User: The target is the poly A polymerase head domain-containing protein from Elizabethkingia.

Target sequence: MEPKQDKLFQDLEIFDNPLLNEYCDHIYNSLADNFGNTSGIILGGSVARVLDGLTGYEPKDVDFIIKDQYVYRFFQANVRILFPEFSIVEDNMRIIIFTGIVAIELWKGGTIYATQEKLYKNKLSYIV

Starting antibody Fv, numbered sequentially along each chain: VH: QVQLQESGPGLVAPSQSLSITCTVSGFSLTSYSVNWVRQPPGKGLEWLGMIRRKGTTAYNSALKSRLSISKDNSKSQVFLKMNSLHTDDTARYYCARNYLLFSLYWGQGTTLTVSS VL: DIVLTQSPASLSASVGETVTITCRASGNIFEVLAWYQQKQGKSPQLLVYYADDLADGVPSRFSGSGSGTQYSLKINSLQPEDFGSYYCQHGNLLIATFGGGTKLEIK

Predicted structure:
């Protein structure tokens, strides 16, 4: 029996482009499948500020903050397996996935200033 | 308290098929992946494959044509099936709960002897 | 696929000595590496995960280190219960692989 995938971003239609919602769900599902939960990652940056009503401008990228160093190392080892079709680069602070739509960025914890965790529609955690 | 326990036939003839059951307690198979590992007598550990919480699998590429891993979440059981057994498949077979890509809790293992 | 090469394959040492076991990966594994101890007739036990973090209940005389392709397990002041086999392990979403093992014997 094929497993059901969670469709958190797809069901909430966080982005107008459905492929971007699918890519974000792929990230979350990889954590859920291997860690049993998604507590080690949170949506931040300009997307989070849009969800919070702090700005109306369209984000240039999607920023996730990785709250657990082991989750960050997991992505270091696996992001090219998860997204074999995309260019992926890493610097000292983040992993950048070039999706052809916008970049998805996975940031080490403590590298983005945000302190208030909130829930979008009681389902998606974000931080501003 | 997390526990895993393997059970299997013990002795099987070559060319036959094997089914080993891993019964788990103290955690849900819907929340954690399970690895299968074997160890021939006097030799090292060999990873066989895993089943993830949502039922997807991954296999050791050298063995995947003969392996099948499945589970029954409601019975807390994971199943390892292996076809076309050889004497080289004689080993102790373990199941282990995955944590952060590693195996944290192990069963005691069950010995399979493949002999004519 | 990543291949892990452990050295030495076997090692004799006395109680109280300090020993180091190495694990070399065929490519960068980003510190996604564990060490296991296996005593004779027993199941493996996780000692170290993510190269340098001790699993719960593991004595502080064990330490892991390394980055990139080179990793080590150090055991300070060997105790009688430390003799057995040691394995390194790397994994990703598709595969896991073990090193060939190191048998640590009492001299």
């Amino acid at each position: 029996m094929e497993p059901k995938q969670d469709k958190l971003f797809q069901d909430l239609e966080i982005f107008d482009n459905p492929l971007l919602n699918e890519y974000c769900d792929h990230i979350y599902n990889s954590l859920a499948d291997n860690f049993g939960n998604t507590s080690g990652i949170i949506l931040g940056g300009s997307v989070a500020r849009v969800l919070d009503g702090l700005t109306g401008y369209e984000p240039k990228d999607v920023d996730f903050i990785i709250k657990d160093q082991y989750v960050y190392r997991f992505f270091q080892a696996n992001v090219r397996i998860l997204f074999p079709e995309f260019s992926i680069v890493e610097d000292n602070m983040r992993i950048i996935i070039f999706t052809g739509i916008v970049a998805i960025e996975l940031w080490k914890g403590g590298t983005i200033y945000a302190t208030q965790e909130k829930l979008y529609k009681n389902k998606l955690s974000y931080i501003v | 308290q997390v526990q895993l326990q393997e059970s299997g036939p013990g002795l099987v003839a070559p060319s036959q098929s094997l089914s080993i059951t891993c019964t788990v307690s103290g955690f849900s198979l819907t929340s954690y992946s399970v690895n299968w590992v074997r160890q021939p007598p006097g030799k090292g550990l060999e990873w066989l494959g895993m089943i993830r919480r949502k039922g997807t699998t991954a296999y050791n590429s050298a063995l995947k044509s003969r392996l099948s891993i499945s589970k029954d979440n409601s019975k807390s059981q994971v199943f390892l099936k292996m076809n076309s057994l050889h004497t080289d498949d004689t080993a102790r077979y373990y199941c282990a709960r995955n944590y952060l890509l590693f195996s944290l809790y192990w069963g005691q293992g069950t010995t399979l002897t493949v002999s004519s | 696929d990543i291949v892990l090469t452990q050295s030495p394959a076997s090692l004799s040492a006395s109680v109280g000595e300090t020993v180091t076991i190495t694990c070399r990966a065929s490519g960068n594994i980003f510190e996604v590496l564990a060490w296991y101890q296996q005593k004779q007739g027993k199941s493996p036990q996780l000692l170290v995960y993510y190269a340098d973090d001790l699993a719960d209940g593991v004595p502080s005389r064990f330490s892991g280190s390394g980055s990139g392709t080179q990793y080590s397990l150090k055991i300070n002041s060997l105790q009688p219960e430390d003799f057995g086999s040691y394995y390194c392990q790397h994994g990703n979403l598709l595969i896991a692989t073990f090193g060939g093992g190191t048998k640590l014997e009492i001299k």

Expert: The complexes are computer models, and every binding outcome drawn from them is predicted rather than measured.

User: What does VL L94M do?

Expert: It gives a poorer predicted binder. In CDR-L3, L94 rests against target I81, whereas the methionine design cannot be placed reliably on the target. A branched leucine may suit this hydrophobic contact better than a flexible methionine. The starting design remains the parent sequence.

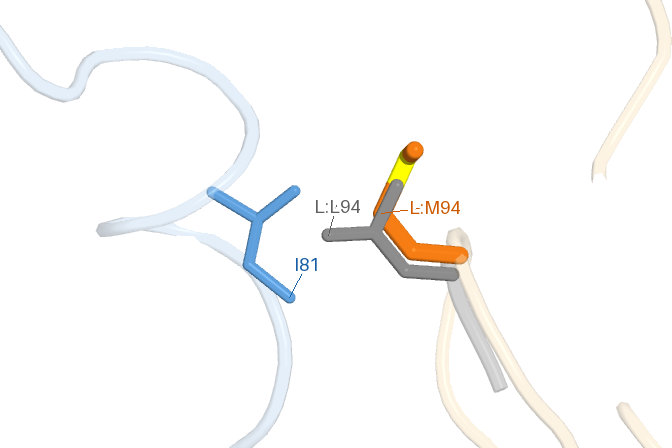
VL L94M beside target I81, with the old side chain gray, the new one orange and target residues blue. Throughout, dashed lines are the polar contacts of just the one model drawn; the discussion ignores those that don't recur across predictions.

User: How about VH K54R together with VL F30Y?

Expert: The pair is expected to enhance affinity. In CDR-H2, K54 forms a salt bridge with target D6 and a hydrogen bond to the backbone of target K4. Arginine gives up that hydrogen bond but lies against target P3 and D33, pairing with both D6 and D33, as its broad guanidinium group allows. In CDR-L1, Y30 covers target Q76 and A77 just as phenylalanine does. The added charge pairing is a plausible cause, though neither swap is tested alone. Both enter the parent sequence.

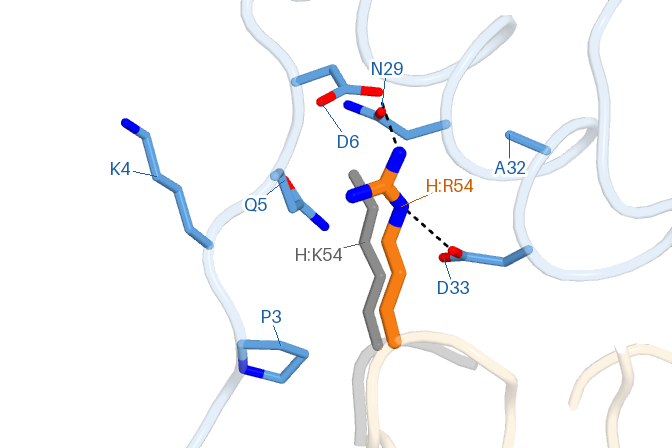
VH K54R with target P3, K4, D6 and D33 among the surrounding residues.

User: What happens with VH R52Y?

Expert: Predicted binding is about the same. R52, in CDR-H2, only grazes target D33 and N34. Tyrosine settles against D33, but VH L100 loses its contact with target Y70, so the changes may offset each other. The parent sequence is unchanged.

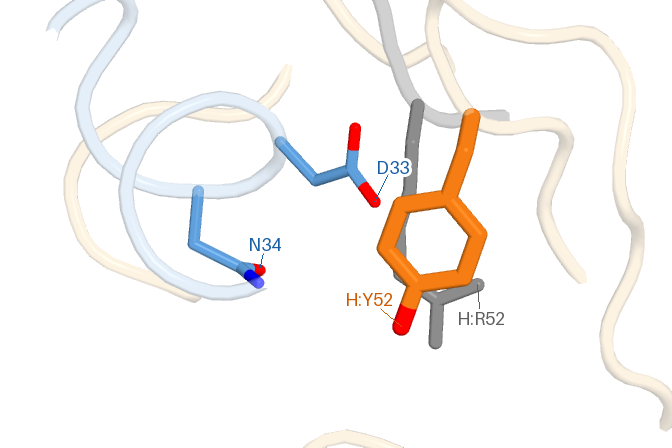
VH R52Y near target D33 and N34.

User: And VH R52Y combined with VL L93I?

Expert: This design outperforms the parent sequence in silico. In CDR-L3, L93 touches target F74, N78 and L82, and its backbone hydrogen-bonds to N78. Isoleucine keeps all of this and also reaches target I81. VH Y52 again meets target D33, VH L100 again leaves target Y70, and VH R54 picks up target N29. Since R52Y alone makes little difference, the gain probably comes from isoleucine fitting this largely hydrophobic helical patch. Both swaps carry forward.

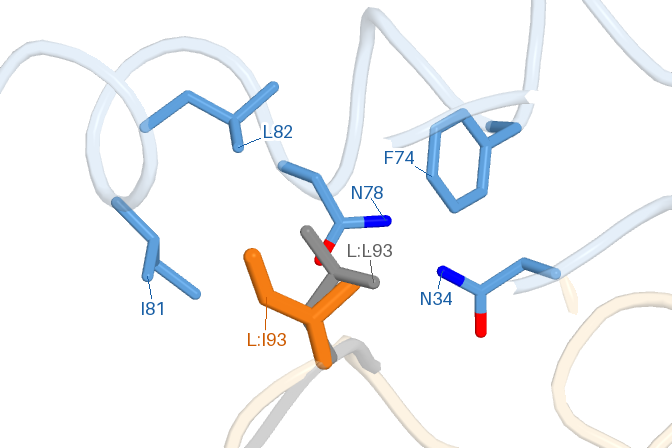
VL L93I with target N34, F74, N78, I81 and L82.

User: What does VL Y50L do?

Expert: It is strongly disfavored by the calculation. Y50, in CDR-L2, lies against target Y70 and R73 and hydrogen-bonds to R73 through its backbone. With leucine, no dependable binding arrangement emerges. An aromatic ring offers a flat face to tyrosine and arginine side chains, which leucine presumably cannot replace. Y50 stays.

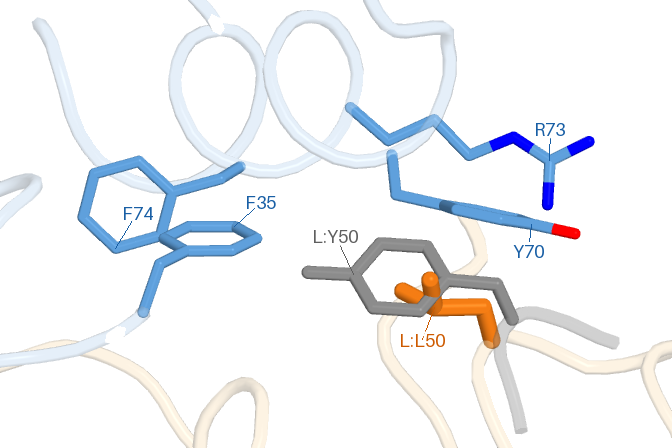
VL Y50L with target F35, Y70, R73 and F74.

User: How does VL G91K fare?

Expert: It performs on a par with the parent sequence in silico. Neither glycine nor lysine at this CDR-L3 position holds a lasting contact with the target. VH R53 gains a hydrogen bond to target N29, with no evident benefit, and the swap is not adopted.

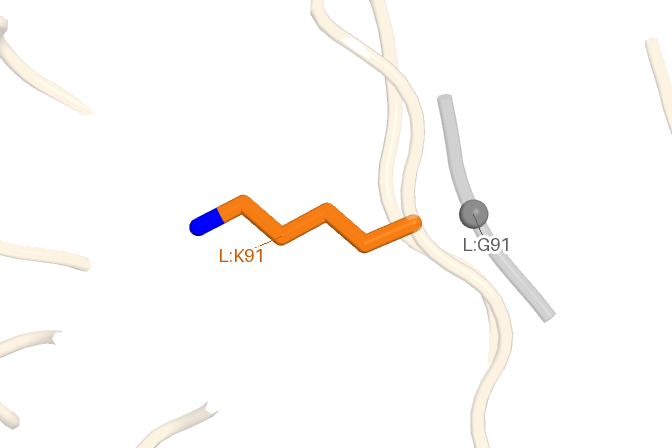
VL G91K, with no target residue near enough to draw.

User: What about VL Y50W?

Expert: Expected affinity is roughly unchanged. Tryptophan still meets target Y70 and R73 and adds target F35, but the backbone hydrogen bond to R73 disappears. VL V32 also stops packing against target R73, as do VL Y49 and D53 against target Y70. Taken with the leucine result, this suggests that the site wants an aromatic ring, and that a larger one gains contact at its neighbors' expense. The parent sequence keeps tyrosine.

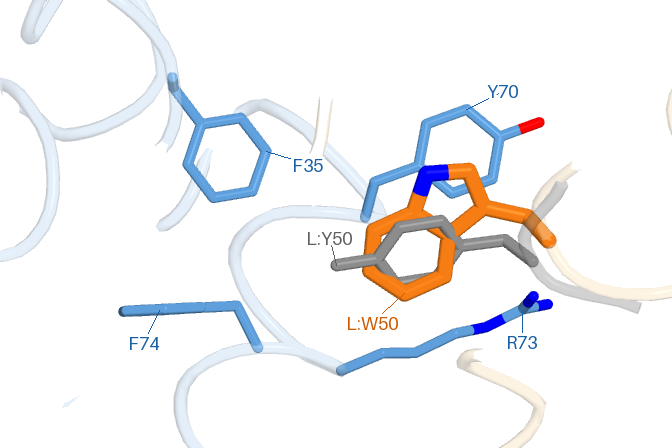
VL Y50W with target F35, Y70, R73 and F74.

User: What comes of VH L101F, VL G91K and VL I95Q together?

Expert: They make a better predicted binder. In CDR-H3, L101 sits against target N34 and F74. Phenylalanine keeps both contacts and adds a hydrogen bond between its backbone and that of N34. VL positions 91 and 95, in CDR-L3, have no stable target contact before or after. An aromatic ring beside target F74 is an appealing explanation, but this design cannot separate it from the VL swaps. All three join the parent sequence.

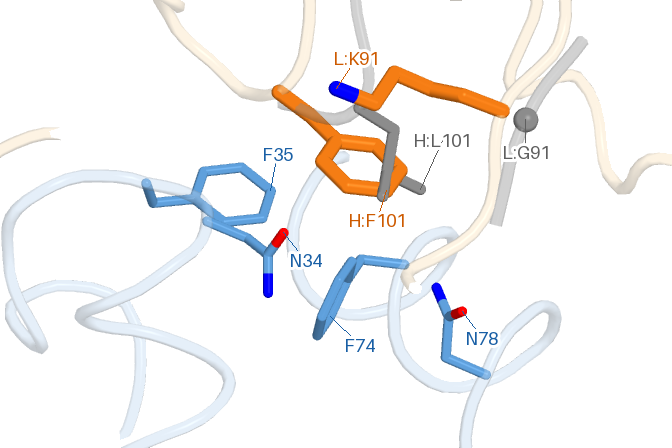
VH L101F and VL G91K with target N34, F35, F74 and N78.

User: What does VL I93L do in this background?

Expert: It is expected to reduce affinity. Both residues touch target F74, N78, I81 and L82 and make the backbone hydrogen bond to N78, so the contacts do not explain the difference. Still, this isolated reversal supports a preference for isoleucine, perhaps because of its branching close to the backbone. I93 is retained.

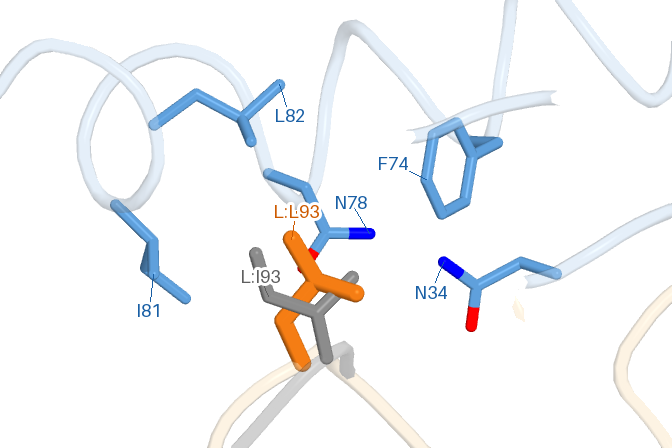
VL I93L with target N34, F74, N78, I81 and L82.

User: And VH F101R?

Expert: That design is a far poorer predicted binder. Where F101 nestles against target N34 and F74 and bonds to the N34 backbone, arginine leaves the complex too uncertain to assign contacts. This site accommodates leucine and phenylalanine, so the likely cost is burying a charge beside a hydrophobic surface. F101 stays.

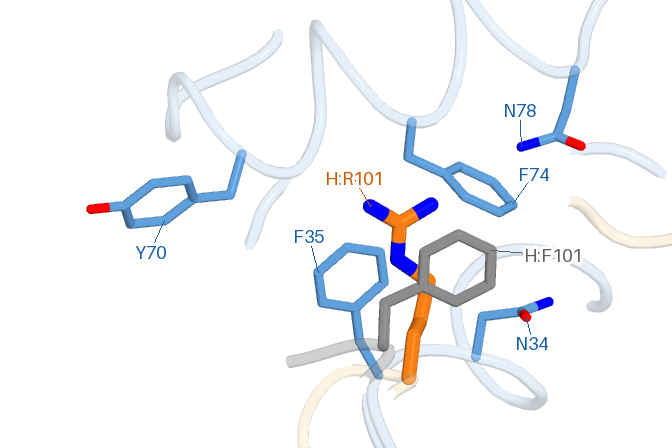
VH F101R with target N34, F35, Y70, F74 and N78.

User: How does VH F102L turn out?

Expert: It is favored by the calculation. Neither residue at this CDR-H3 position steadily engages the target. Elsewhere, VH N98 gains a hydrogen bond to the backbone of target N34, and VH L100 loses target F35. The salt bridge from VH R54 to target D6, which comes and goes between models, reappears. The benefit seems indirect, possibly through the shape of the loop. L102 becomes part of the parent sequence.

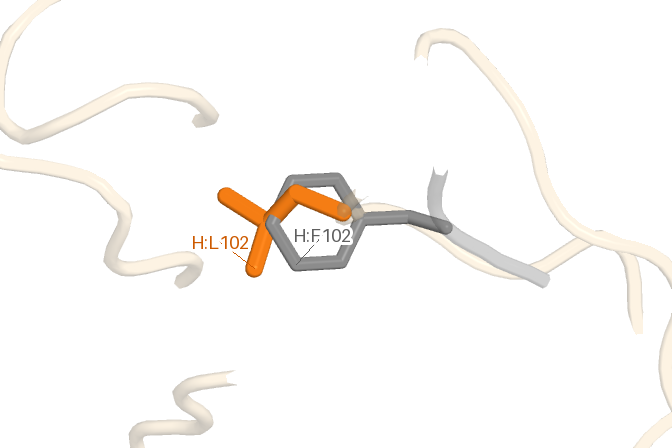
VH F102L, with no target residue within drawing distance.

User: What about its neighbor, VH S103A?

Expert: It outperforms the parent sequence in silico. Neither serine nor alanine makes a persistent target contact, but VH L100 regains target F35. Removing the hydroxyl may change how CDR-H3 settles, although the contacts do not establish that. The swap is kept.

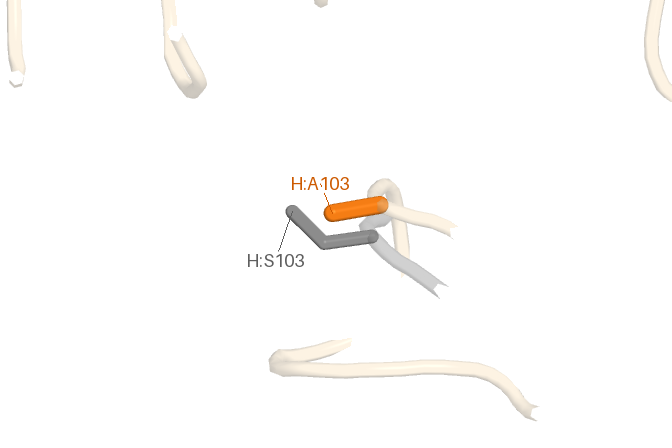
VH S103A, with no target residue close enough to show.

User: What happens with VH Y52L, R54L and L100V together?

Expert: The calculation finds little difference. L52 touches target D33 as tyrosine does. L54 keeps target Q5 but loses target P3 and the salt bridge to D33, while the shorter V100 holds target Y70 and loses target F35. Either those contacts are dispensable here or the swaps compensate for one another. None carries forward.

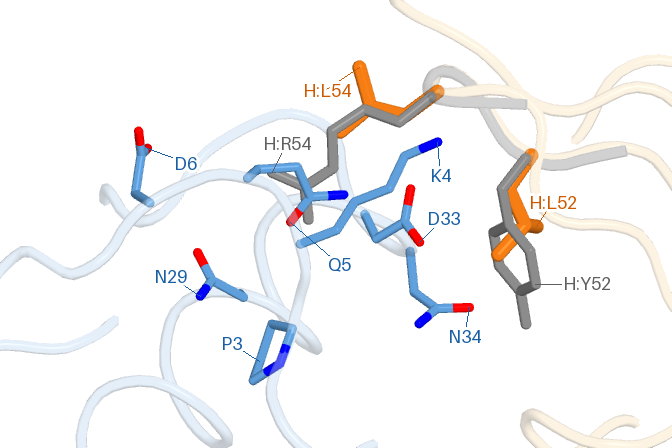
VH R54L and Y52L with target residues including P3, Q5, D6 and D33.

User: And VH Y52D with VL Y30R?

Expert: The pair underperforms in silico by a wide margin. VH D52 replaces a ring resting on target D33 with a negative charge close to that aspartate. VL R30 keeps target Q76 and forms a salt bridge with target E90, but loses target A77 and sits near the positive target R80. VL V32 also loses target R73. Repulsion at either site or both could explain the drop, and neither swap is adopted.

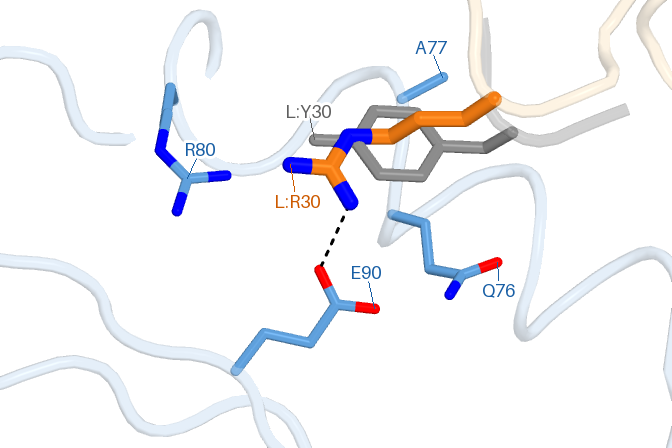
VL Y30R with target Q76, A77, R80 and E90.

User: Which design is best overall?

Expert: It is the current parent sequence, a far better predicted binder than the start, with a confidently modeled interface. It carries VH R52Y, K54R, L101F, F102L and S103A, along with VL F30Y, G91K, L93I and I95Q.

Its sequence is: VH: QVQLQESGPGLVAPSQSLSITCTVSGFSLTSYSVNWVRQPPGKGLEWLGMIYRRGTTAYNSALKSRLSISKDNSKSQVFLKMNSLHTDDTARYYCARNYLFLALYWGQGTTLTVSS VL: DIVLTQSPASLSASVGETVTITCRASGNIYEVLAWYQQKQGKSPQLLVYYADDLADGVPSRFSGSGSGTQYSLKINSLQPEDFGSYYCQHKNILQATFGGGTKLEIK

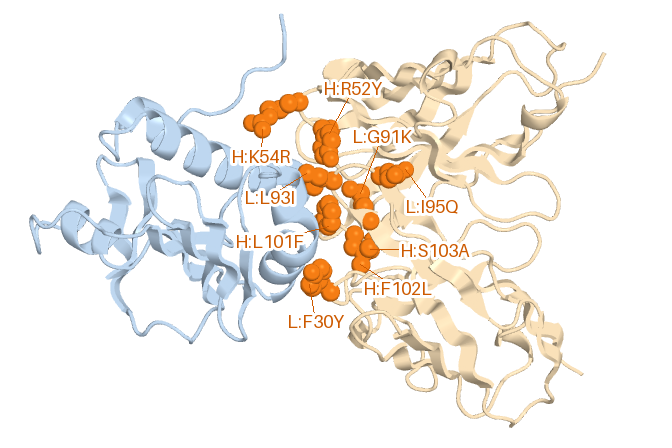
The whole final complex, with the target pale blue, the binder pale orange and side chains that differ from the start as orange spheres.

User: What does this target want from a binder?

Expert: The predictions favor aromatic and branched hydrophobic side chains against its helices. VH L100 and F101 together cover target N34, F35, Y70 and F74. VL 93 does better as isoleucine than leucine against target F74, N78, I81 and L82, and VL 94 does better as leucine than methionine beside target I81. VL 50 calls for a ring, tyrosine or tryptophan, against target Y70 and R73.

Around that core, the favored design matches charges: VH R53 and R54 pair with target D33, and VL E31 with target R73. VL D53 hydrogen-bonds to target Y70, and VL Y30 covers target Q76 and A77. None of these is tested alone, and VH 52, 54 and 100 jointly tolerate smaller aliphatic residues. Positions without direct contact matter too, with leucine favored at VH 102 and alanine at VH 103.

The predictions argue against replacing the ring at VL 50 with leucine, putting arginine at VH 101, or combining an acid near target D33 with a base near target R80, even when a new salt bridge comes with it.